# Mutating a minibinder against proteasome assembly chaperone 3

The target is proteasome assembly chaperone 3.

Target sequence: MEGRSLVISKQKTAVVCGVPTQVVCTAFSSRILVMVSELGKMGTLVSLEPSSVTRDIGKPVLTTEVLLGKDEPLIHVFTTWWHLCFKKLENRAILLALATKDKSMEVVKTLKKVIQTCQVW

Starting binder: GKVIVKKVKLLRKKGKFQVYQVDLLVTFKDEKGEIEKEVNLKVIVLLKNGVVDAVILQPTKEVSQDDYKNLVTNYATELFNALIDYFAN

Predicted structure:
Amino acid sequence: MEGRSLVISKQKTAVVCGVPTQVVCTAFSSRILVMVSELGKMGTLVSLEPSSVTRDIGKPVLTTEVLLGKDEPLIHVFTTWWHLCFKKLENRAILLALATKDKSMEVVKTLKKVIQTCQVW
Amino acid sequence: GKVIVKKVKLLRKKGKFQVYQVDLLVTFKDEKGEIEKEVNLKVIVLLKNGVVDAVILQPTKEVSQDDYKNLVTNYATELFNALIDYFAN
């Protein structure tokens, strides 16, 4: 670990439902950052952490916390649905910076595909 | 590529976050050779138990979109390591 990069980052720019959008995925030591940015803005910052609680029926409960910005219901739908689609996370926490004006399911589905091209996990 | 942290100014603390304005000296490479440029970023440092847990980048109005894109596309590893090394101490 000493003298080695602990950070891997990939970036992709794509047009998402008509809007130029930048996606950056960065793997830190214990956390994965996913940034989705329209027009260079940070937007809402959300932490997704696996619960350390019981393993009832196989899956840990995800804990979602809005660290900065507005807590909107669609943020939780986006983050929960998104996390469930990425099985290789292996209990690592995710930090999501989401700066899209449109948070429709069409945008979410398109972002999932773009994020997969930037996958660093 | 080479990324050096030149100047750091704390802008704000909020909970687990520290928000900084950071001036970088970046050596970009292209077909013509190397060029040094100053790049200004807003850098958000997430702390966990007093230790740097994540680093989040935002461009500022001072950096061109081309330079920011080049930096985060082609020099991301150098950039994040320089920032983490700076803020870890």

Every structure and binding effect described here is inferred by computation, and none has been observed in an experiment.

## Leu46→Glu and Val55→Lys

What happens when two hydrophobic strand residues of the binder become charged?

Prediction: The mutant scores below the starting design, which remains our reference. Leu46 originally rests against the target's Arg31, and Val55 against its Phe28. The mutant cannot be placed reliably, so its contacts are unknown. Burying charge may be costly here, but neither mutation can be blamed alone.

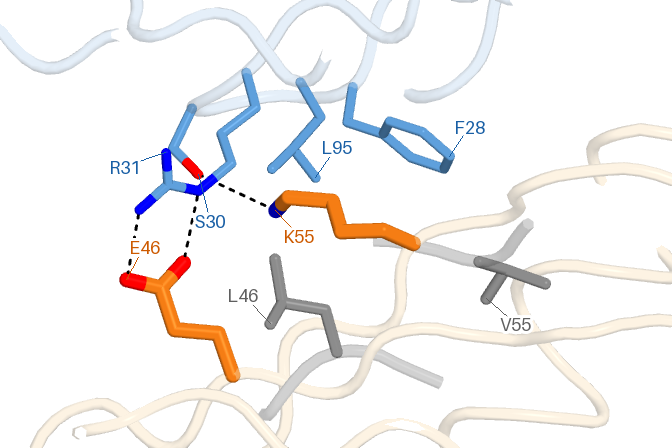
Leu46→Glu and Val55→Lys, with old side chains in gray, new ones in orange, and target Phe28, Ser30, Arg31 and Leu95 in blue. These views use one predicted model apiece and draw its polar contacts as dashes; some don't hold up in repeat predictions, and the text doesn't count them.

## Lys61→Glu

Does reversing a charge in a binder loop matter?

Prediction: The mutant scores about level with the reference and is set aside. Neither lysine nor glutamate keeps a lasting contact with the target, which probably explains the indifference.

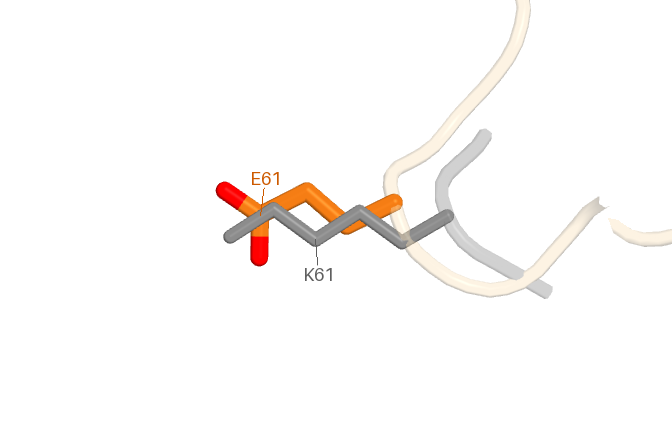
Lys61→Glu, with no target residue near enough to draw.

## Gln58→Phe

Suppose a polar loop residue becomes aromatic: what follows?

Prediction: This mutation is expected to help greatly, and the mutant becomes the reference. Both side chains touch the target's Met42, but the binder shifts, and the ring also lies against target Gly40 and Lys41.

Along the binder's helix, Tyr68, Lys69 and Ala76 gain contacts with target Gln22, Gln11 and Val7, respectively. The helix gives up a hydrogen bond from Thr73 to target Gln11, along with some packing at target Thr26 and Phe28. The benefit may owe as much to this new seating as to the ring itself.

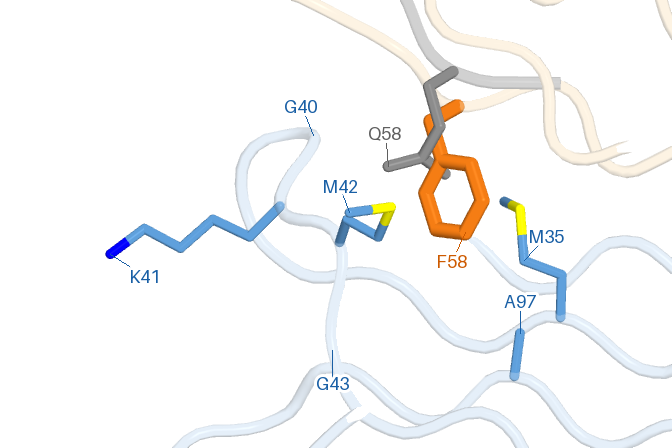
Gln58→Phe among target Met35, Gly40, Lys41, Met42 and Ala97.

## Leu46→Ile

Can moving a side chain's branch point make a difference in the third strand?

Prediction: The mutant scores above the reference and replaces it. Leucine leans on the target's Arg31, whereas isoleucine meets its Leu45 and Leu95, plausibly better company for a hydrocarbon. Nearby, binder Leu11 reaches target Leu68, Phe17 reaches target Ser47, and Lys14 forms a hydrogen bond to the backbone of target Val66.

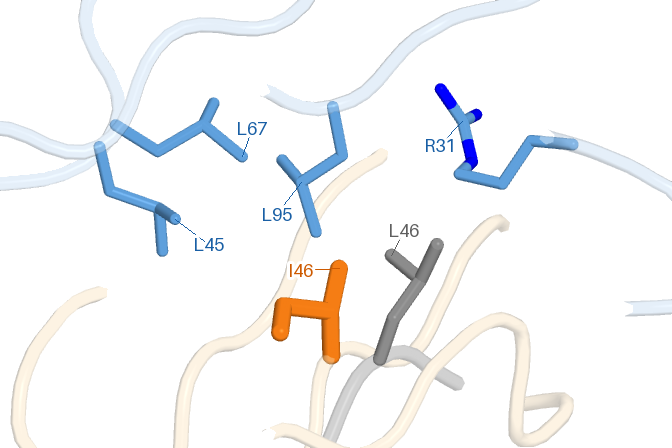
Leu46→Ile beside target Arg31, Leu45, Leu67 and Leu95.

## Phe58→Leu and Ala76→Leu

What if leucine replaces both the loop's ring and a small helix residue?

Prediction: The pair is expected to hurt badly and is dropped. Leu58 keeps target Met42 but loses Gly40 and Lys41. Binder position 76 trades target Val7 for Ser9 and Val24, the binder moves, and the contacts just gained by its Leu11, Lys14 and Phe17 disappear. Extra bulk under the helix may force the move, although the two mutations are not tested separately.

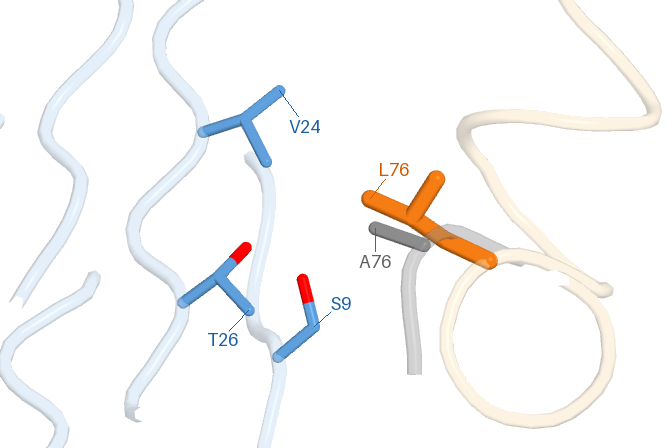
Ala76→Leu near target Ser9, Val24 and Thr26, with the old binder laid onto the new pose.

## Phe58→Asn and Val72→Ile

How does a small amide in the loop fare alongside a slightly larger helix residue?

Prediction: The two designs score about alike, so the reference stays. Asn58 only grazes the target's Met42, while Ile72 meets target Gln11 and Val24 just as valine does. Either the ring is dispensable at this stage or isoleucine compensates for its loss.

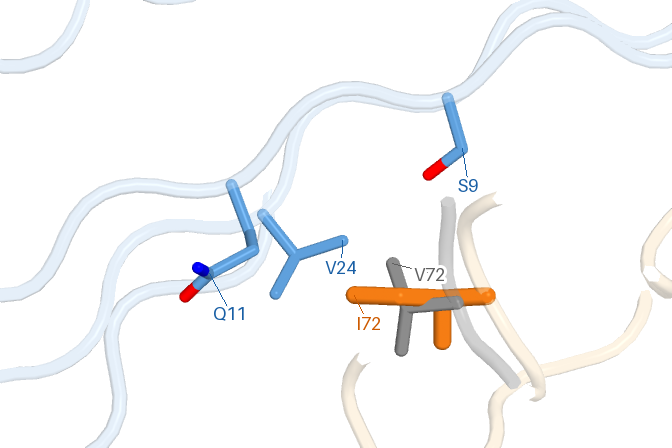
Val72→Ile next to target Ser9, Gln11 and Val24.

## Thr77→Glu

What does a longer, acidic side chain do at this helix position?

Prediction: It is expected to hurt, and threonine stays. Glu77 preserves the hydrogen bond to the backbone of target Val7 and adds packing against target Leu6 and Val7. However, binder Leu11, Lys14 and Phe17 lose their respective contacts with target Leu68, Val66 and Ser47. Those losses, or a charge beside hydrophobic residues, may outweigh the added packing.

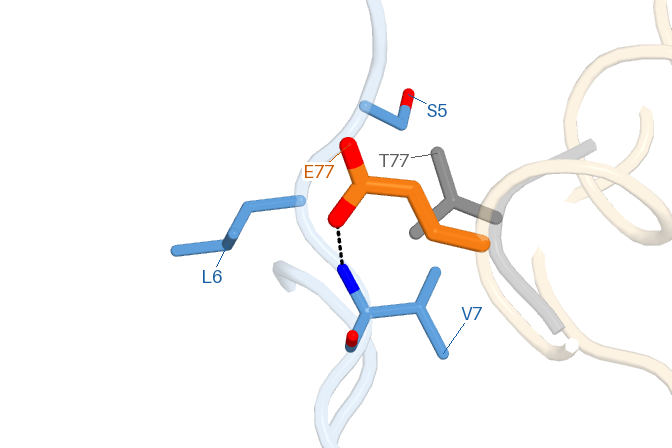
Thr77→Glu alongside target Ser5, Leu6 and Val7.

## Arg12→Met

What comes of swapping a charge in the first strand for a flexible hydrophobic chain?

Prediction: Little change is expected, and the mutation is not kept. Arginine donates a hydrogen bond to the backbone of target Leu67 and touches Leu68; methionine lies against both leucines. Binder Lys14 meanwhile exchanges its hydrogen bond to target Val66 for a salt bridge to target Glu65. These trades appear to balance.

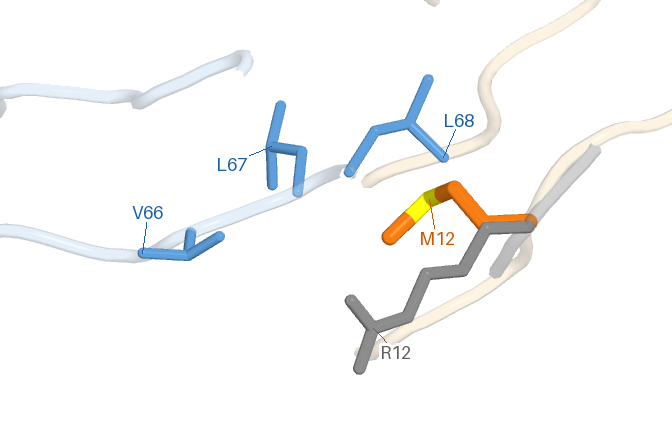
Arg12→Met by target Val66, Leu67 and Leu68.

## Asn81→Gly

And if a helix residue loses its side chain altogether?

Prediction: The mutant roughly ties with the reference, which stands. Asparagine's contact with target Arg4 vanishes, as does the salt bridge from binder Asp85 to that arginine. These contacts near the end of the target's chain seem to contribute little.

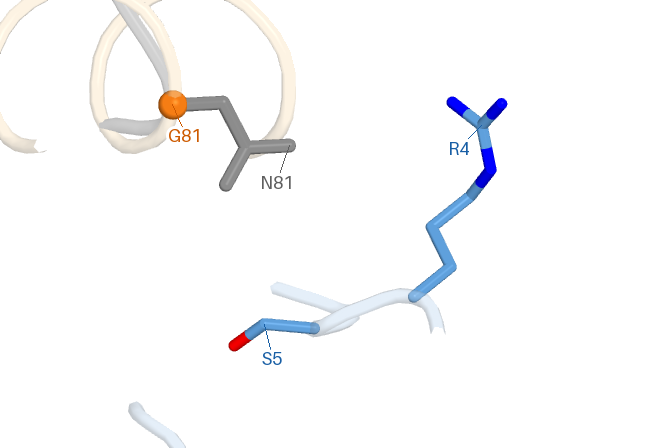
Asn81→Gly with target Arg4 and Ser5.

## Val72→Ala

How does the helix respond to trimming this valine?

Prediction: The mutation is expected neither to help nor to hurt, and valine is retained. Side-chain contacts with target Gln11 and Val24 go, while Ala72 uses its own backbone to hydrogen-bond to target Ser9. Bulk here appears optional.

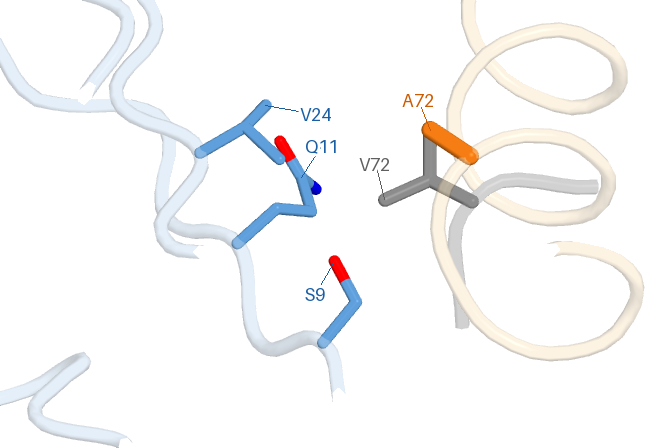
Val72→Ala facing target Ser9, Gln11 and Val24.

## Phe80→Tyr

What does a hydroxyl on this helix ring change?

Prediction: The mutant scores on a par with the reference and is not adopted. Tyrosine keeps phenylalanine's contacts with target Val7 and Phe28 and adds Ser5. The ring they share probably does the useful work.

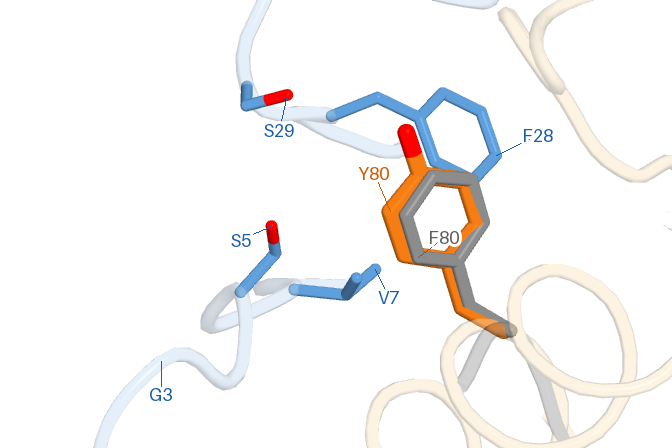
Phe80→Tyr amid target Ser5, Val7 and Phe28.

## Lys14→Arg

Does the kind of positive charge in the first strand matter?

Prediction: No real difference is expected, so lysine stays. Its hydrogen bond to the backbone of target Val66 gives way to arginine's salt bridge with target Glu65 and packing against Glu65 and Leu67. One arrangement seems as serviceable as the other.

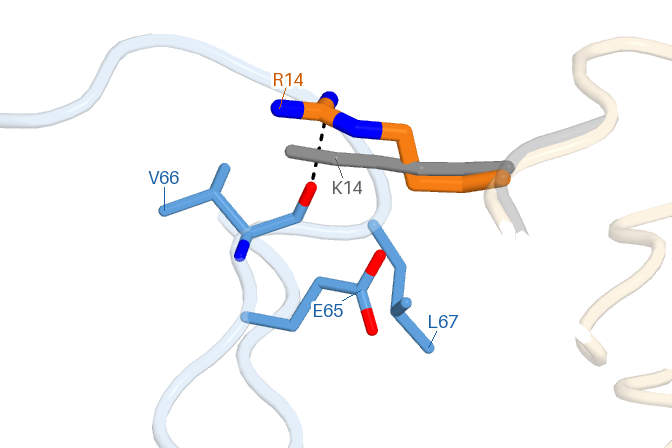
Lys14→Arg near target Glu65, Val66 and Leu67.

## Asp53→Met

What happens when an acid in the fourth strand turns hydrophobic?

Prediction: This mutant scores far below the reference and is discarded. Asp53 hydrogen-bonds to the target's Ser30 and lies against its Arg31, forming a salt bridge. With methionine, no dependable binding arrangement emerges. Methionine cannot reproduce the carboxylate's polar interactions, which suggests that they help locate the binder.

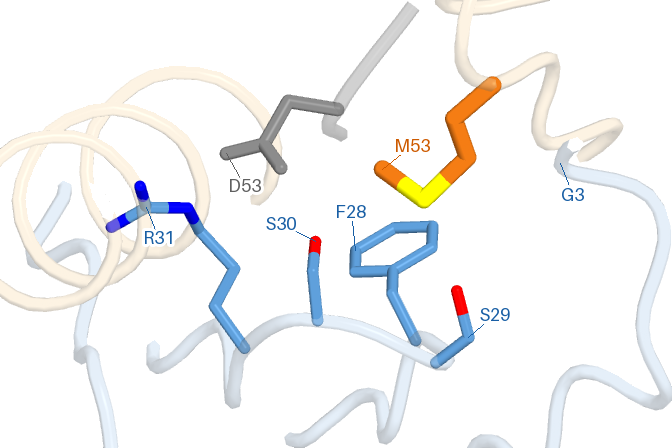
Asp53→Met laid onto the earlier design's pose, near target Phe28, Ser30 and Arg31.

## Lys14→Ser

How does a short, neutral side chain compare with lysine here?

Prediction: It scores much the same, leaving the reference in place. Serine hydrogen-bonds to target Glu65 instead of the Val66 backbone. Binder position 14 apparently needs neither length nor charge.

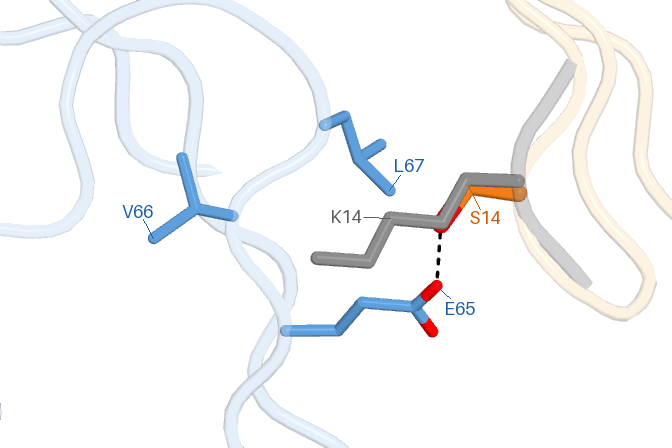
Lys14→Ser beside target Glu65, Val66 and Leu67.

## Ile56→Val and Ile84→Lys

What should we expect from shortening a strand residue while adding a charge to the helix?

Prediction: Together the mutations are expected to help, and both pass into the new reference. Ile56 touches target Leu33, Met35, Leu45 and Leu95, of which valine keeps only Leu33. Ile84 rests against target Gly3 and Arg4, whereas lysine merely brushes Gly3 and Ser5.

Binder Phe58 now reaches target Met35 and Ala97, and Phe17 reaches target Arg31, although Ile46 leaves target Leu45 and Leu95. Valine may let the loop's ring settle closer, and lysine may suit a largely exposed site, but we cannot divide the credit.

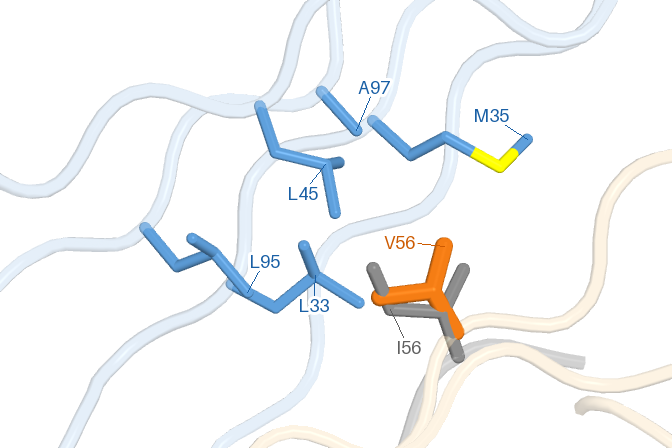
Ile56→Val among target Leu33, Met35, Leu45, Leu95 and Ala97.

## Phe80→Tyr, alongside Val56 and Lys84

How does tyrosine fare in this changed setting?

Prediction: The mutant again scores about even, and phenylalanine remains. Both rings contact target Ser5, Val7 and Phe28, so the hydroxyl brings no new partner. Binder Lys69 loses touch with target Gln11 at no evident cost.

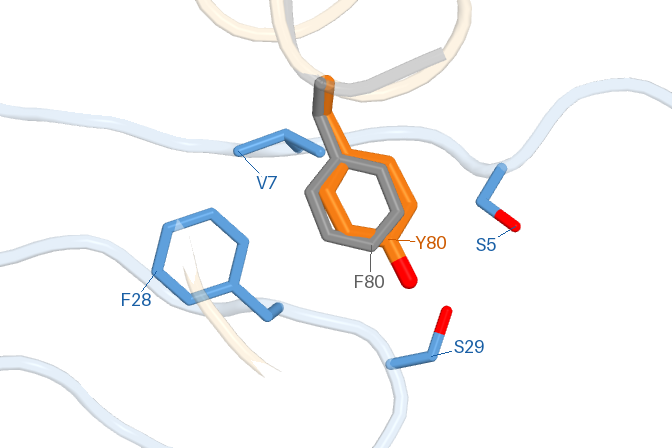
Phe80→Tyr with target Ser5, Val7, Phe28 and Ser29.

## Lys14→Leu and Leu57→Met

What if position 14 turns hydrophobic while a loop leucine becomes methionine?

Prediction: The expected effect is about neutral, and neither mutation is carried forward. Leu14 keeps lysine's contact with target Glu65 and adds Leu67, while either residue at binder position 57 only skims target Met35. Binder Asp53 loses a hydrogen bond to target Ser30, hinting that this bond alone does not explain the aspartate's importance.

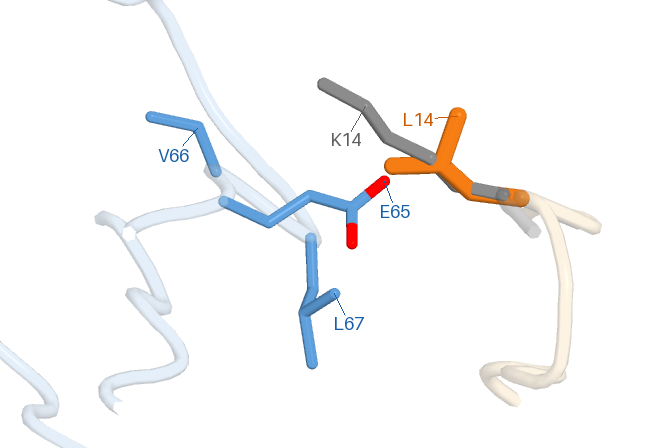
Lys14→Leu by target Glu65, Val66 and Leu67.

## Thr77→Ser

Does this threonine's methyl group count?

Prediction: Serine scores level with threonine, and the reference is unchanged. Both hydrogen-bond to the backbone of target Val7. Given the earlier glutamate result, a small, neutral hydroxyl side chain seems to suit this spot.

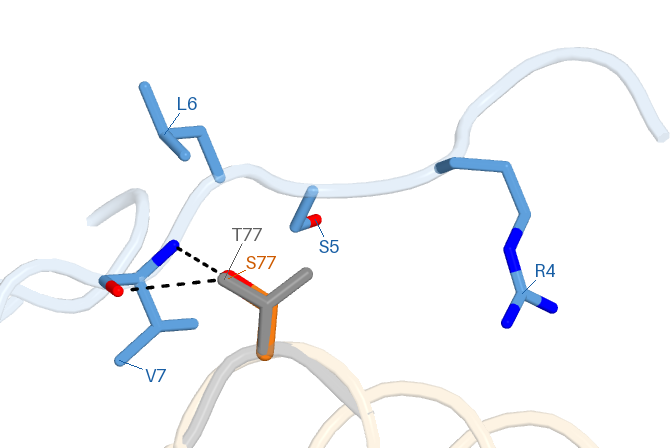
Thr77→Ser along target Arg4, Ser5, Leu6 and Val7.

## Phe58→Ile

What follows when a branched aliphatic residue replaces the loop's ring?

Prediction: The mutant scores close to the reference and is not taken up. Phenylalanine contacts target Met35, Met42 and Ala97, whereas isoleucine scarcely reaches Met42. Binder Ile46 regains target Leu45 and Leu95, perhaps in compensation. The ring's own contacts therefore do not fully explain its large earlier advantage over glutamine.

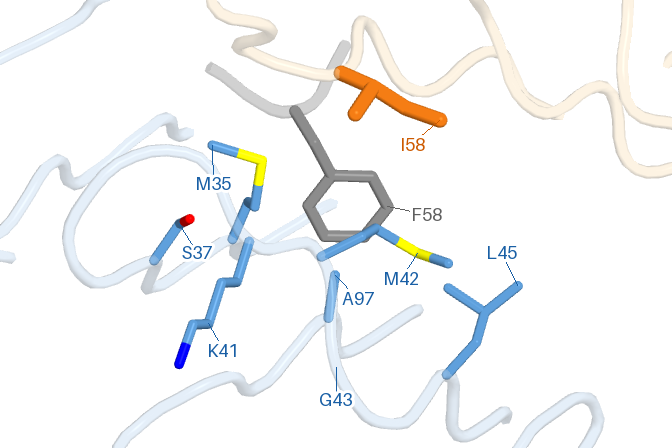
Phe58→Ile near target Met35, Met42 and Ala97.

## The resulting design

The best design carries Leu46→Ile, Ile56→Val, Gln58→Phe and Ile84→Lys. It scores far above the starting binder, and its interface is predicted with confidence.

Final binder: GKVIVKKVKLLRKKGKFQVYQVDLLVTFKDEKGEIEKEVNLKVIVILKNGVVDAVVLFPTKEVSQDDYKNLVTNYATELFNALKDYFAN

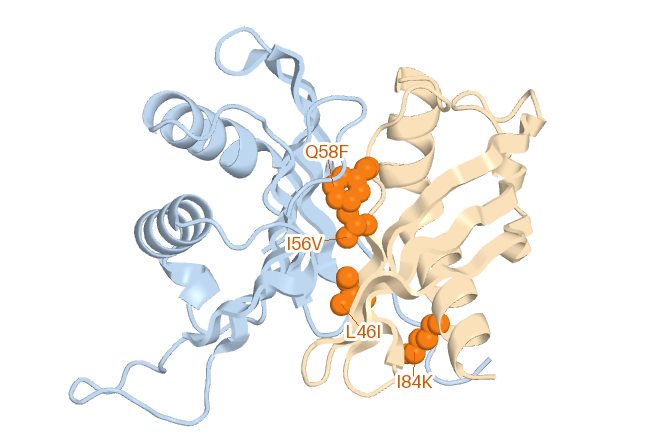
The whole final complex, with the target in pale blue, the binder in pale orange, and side chains that differ from the start as orange spheres.

## What does this target want from a binder?

The predictions favor a hydrophobic strand surface with an acidic anchor at its edge. Binder Asp53 pairs with target Arg31, while Ala54 and Val55 cover target Phe28, and Val56 meets target Leu33. Isoleucine is preferred to leucine at binder position 46, and Val56 is favored in combination with Lys84. At position 58, facing target Met42, phenylalanine far outscores glutamine, though isoleucine does about as well in the final setting.

Along the binder's helix, the favored pattern is a small Ala76, threonine or serine at 77, and phenylalanine or tyrosine at 80, all meeting target Val7. Binder positions 12, 14, 61, 72 and 81 tolerate the substitutions tried, with no clear gain.

The predictions argue against methionine at binder position 53, glutamate at 77, charges introduced together at 46 and 55, and leucines introduced together at 58 and 76. They also suggest judging each mutation across the whole interface, since a side chain can gain contacts while the design scores lower.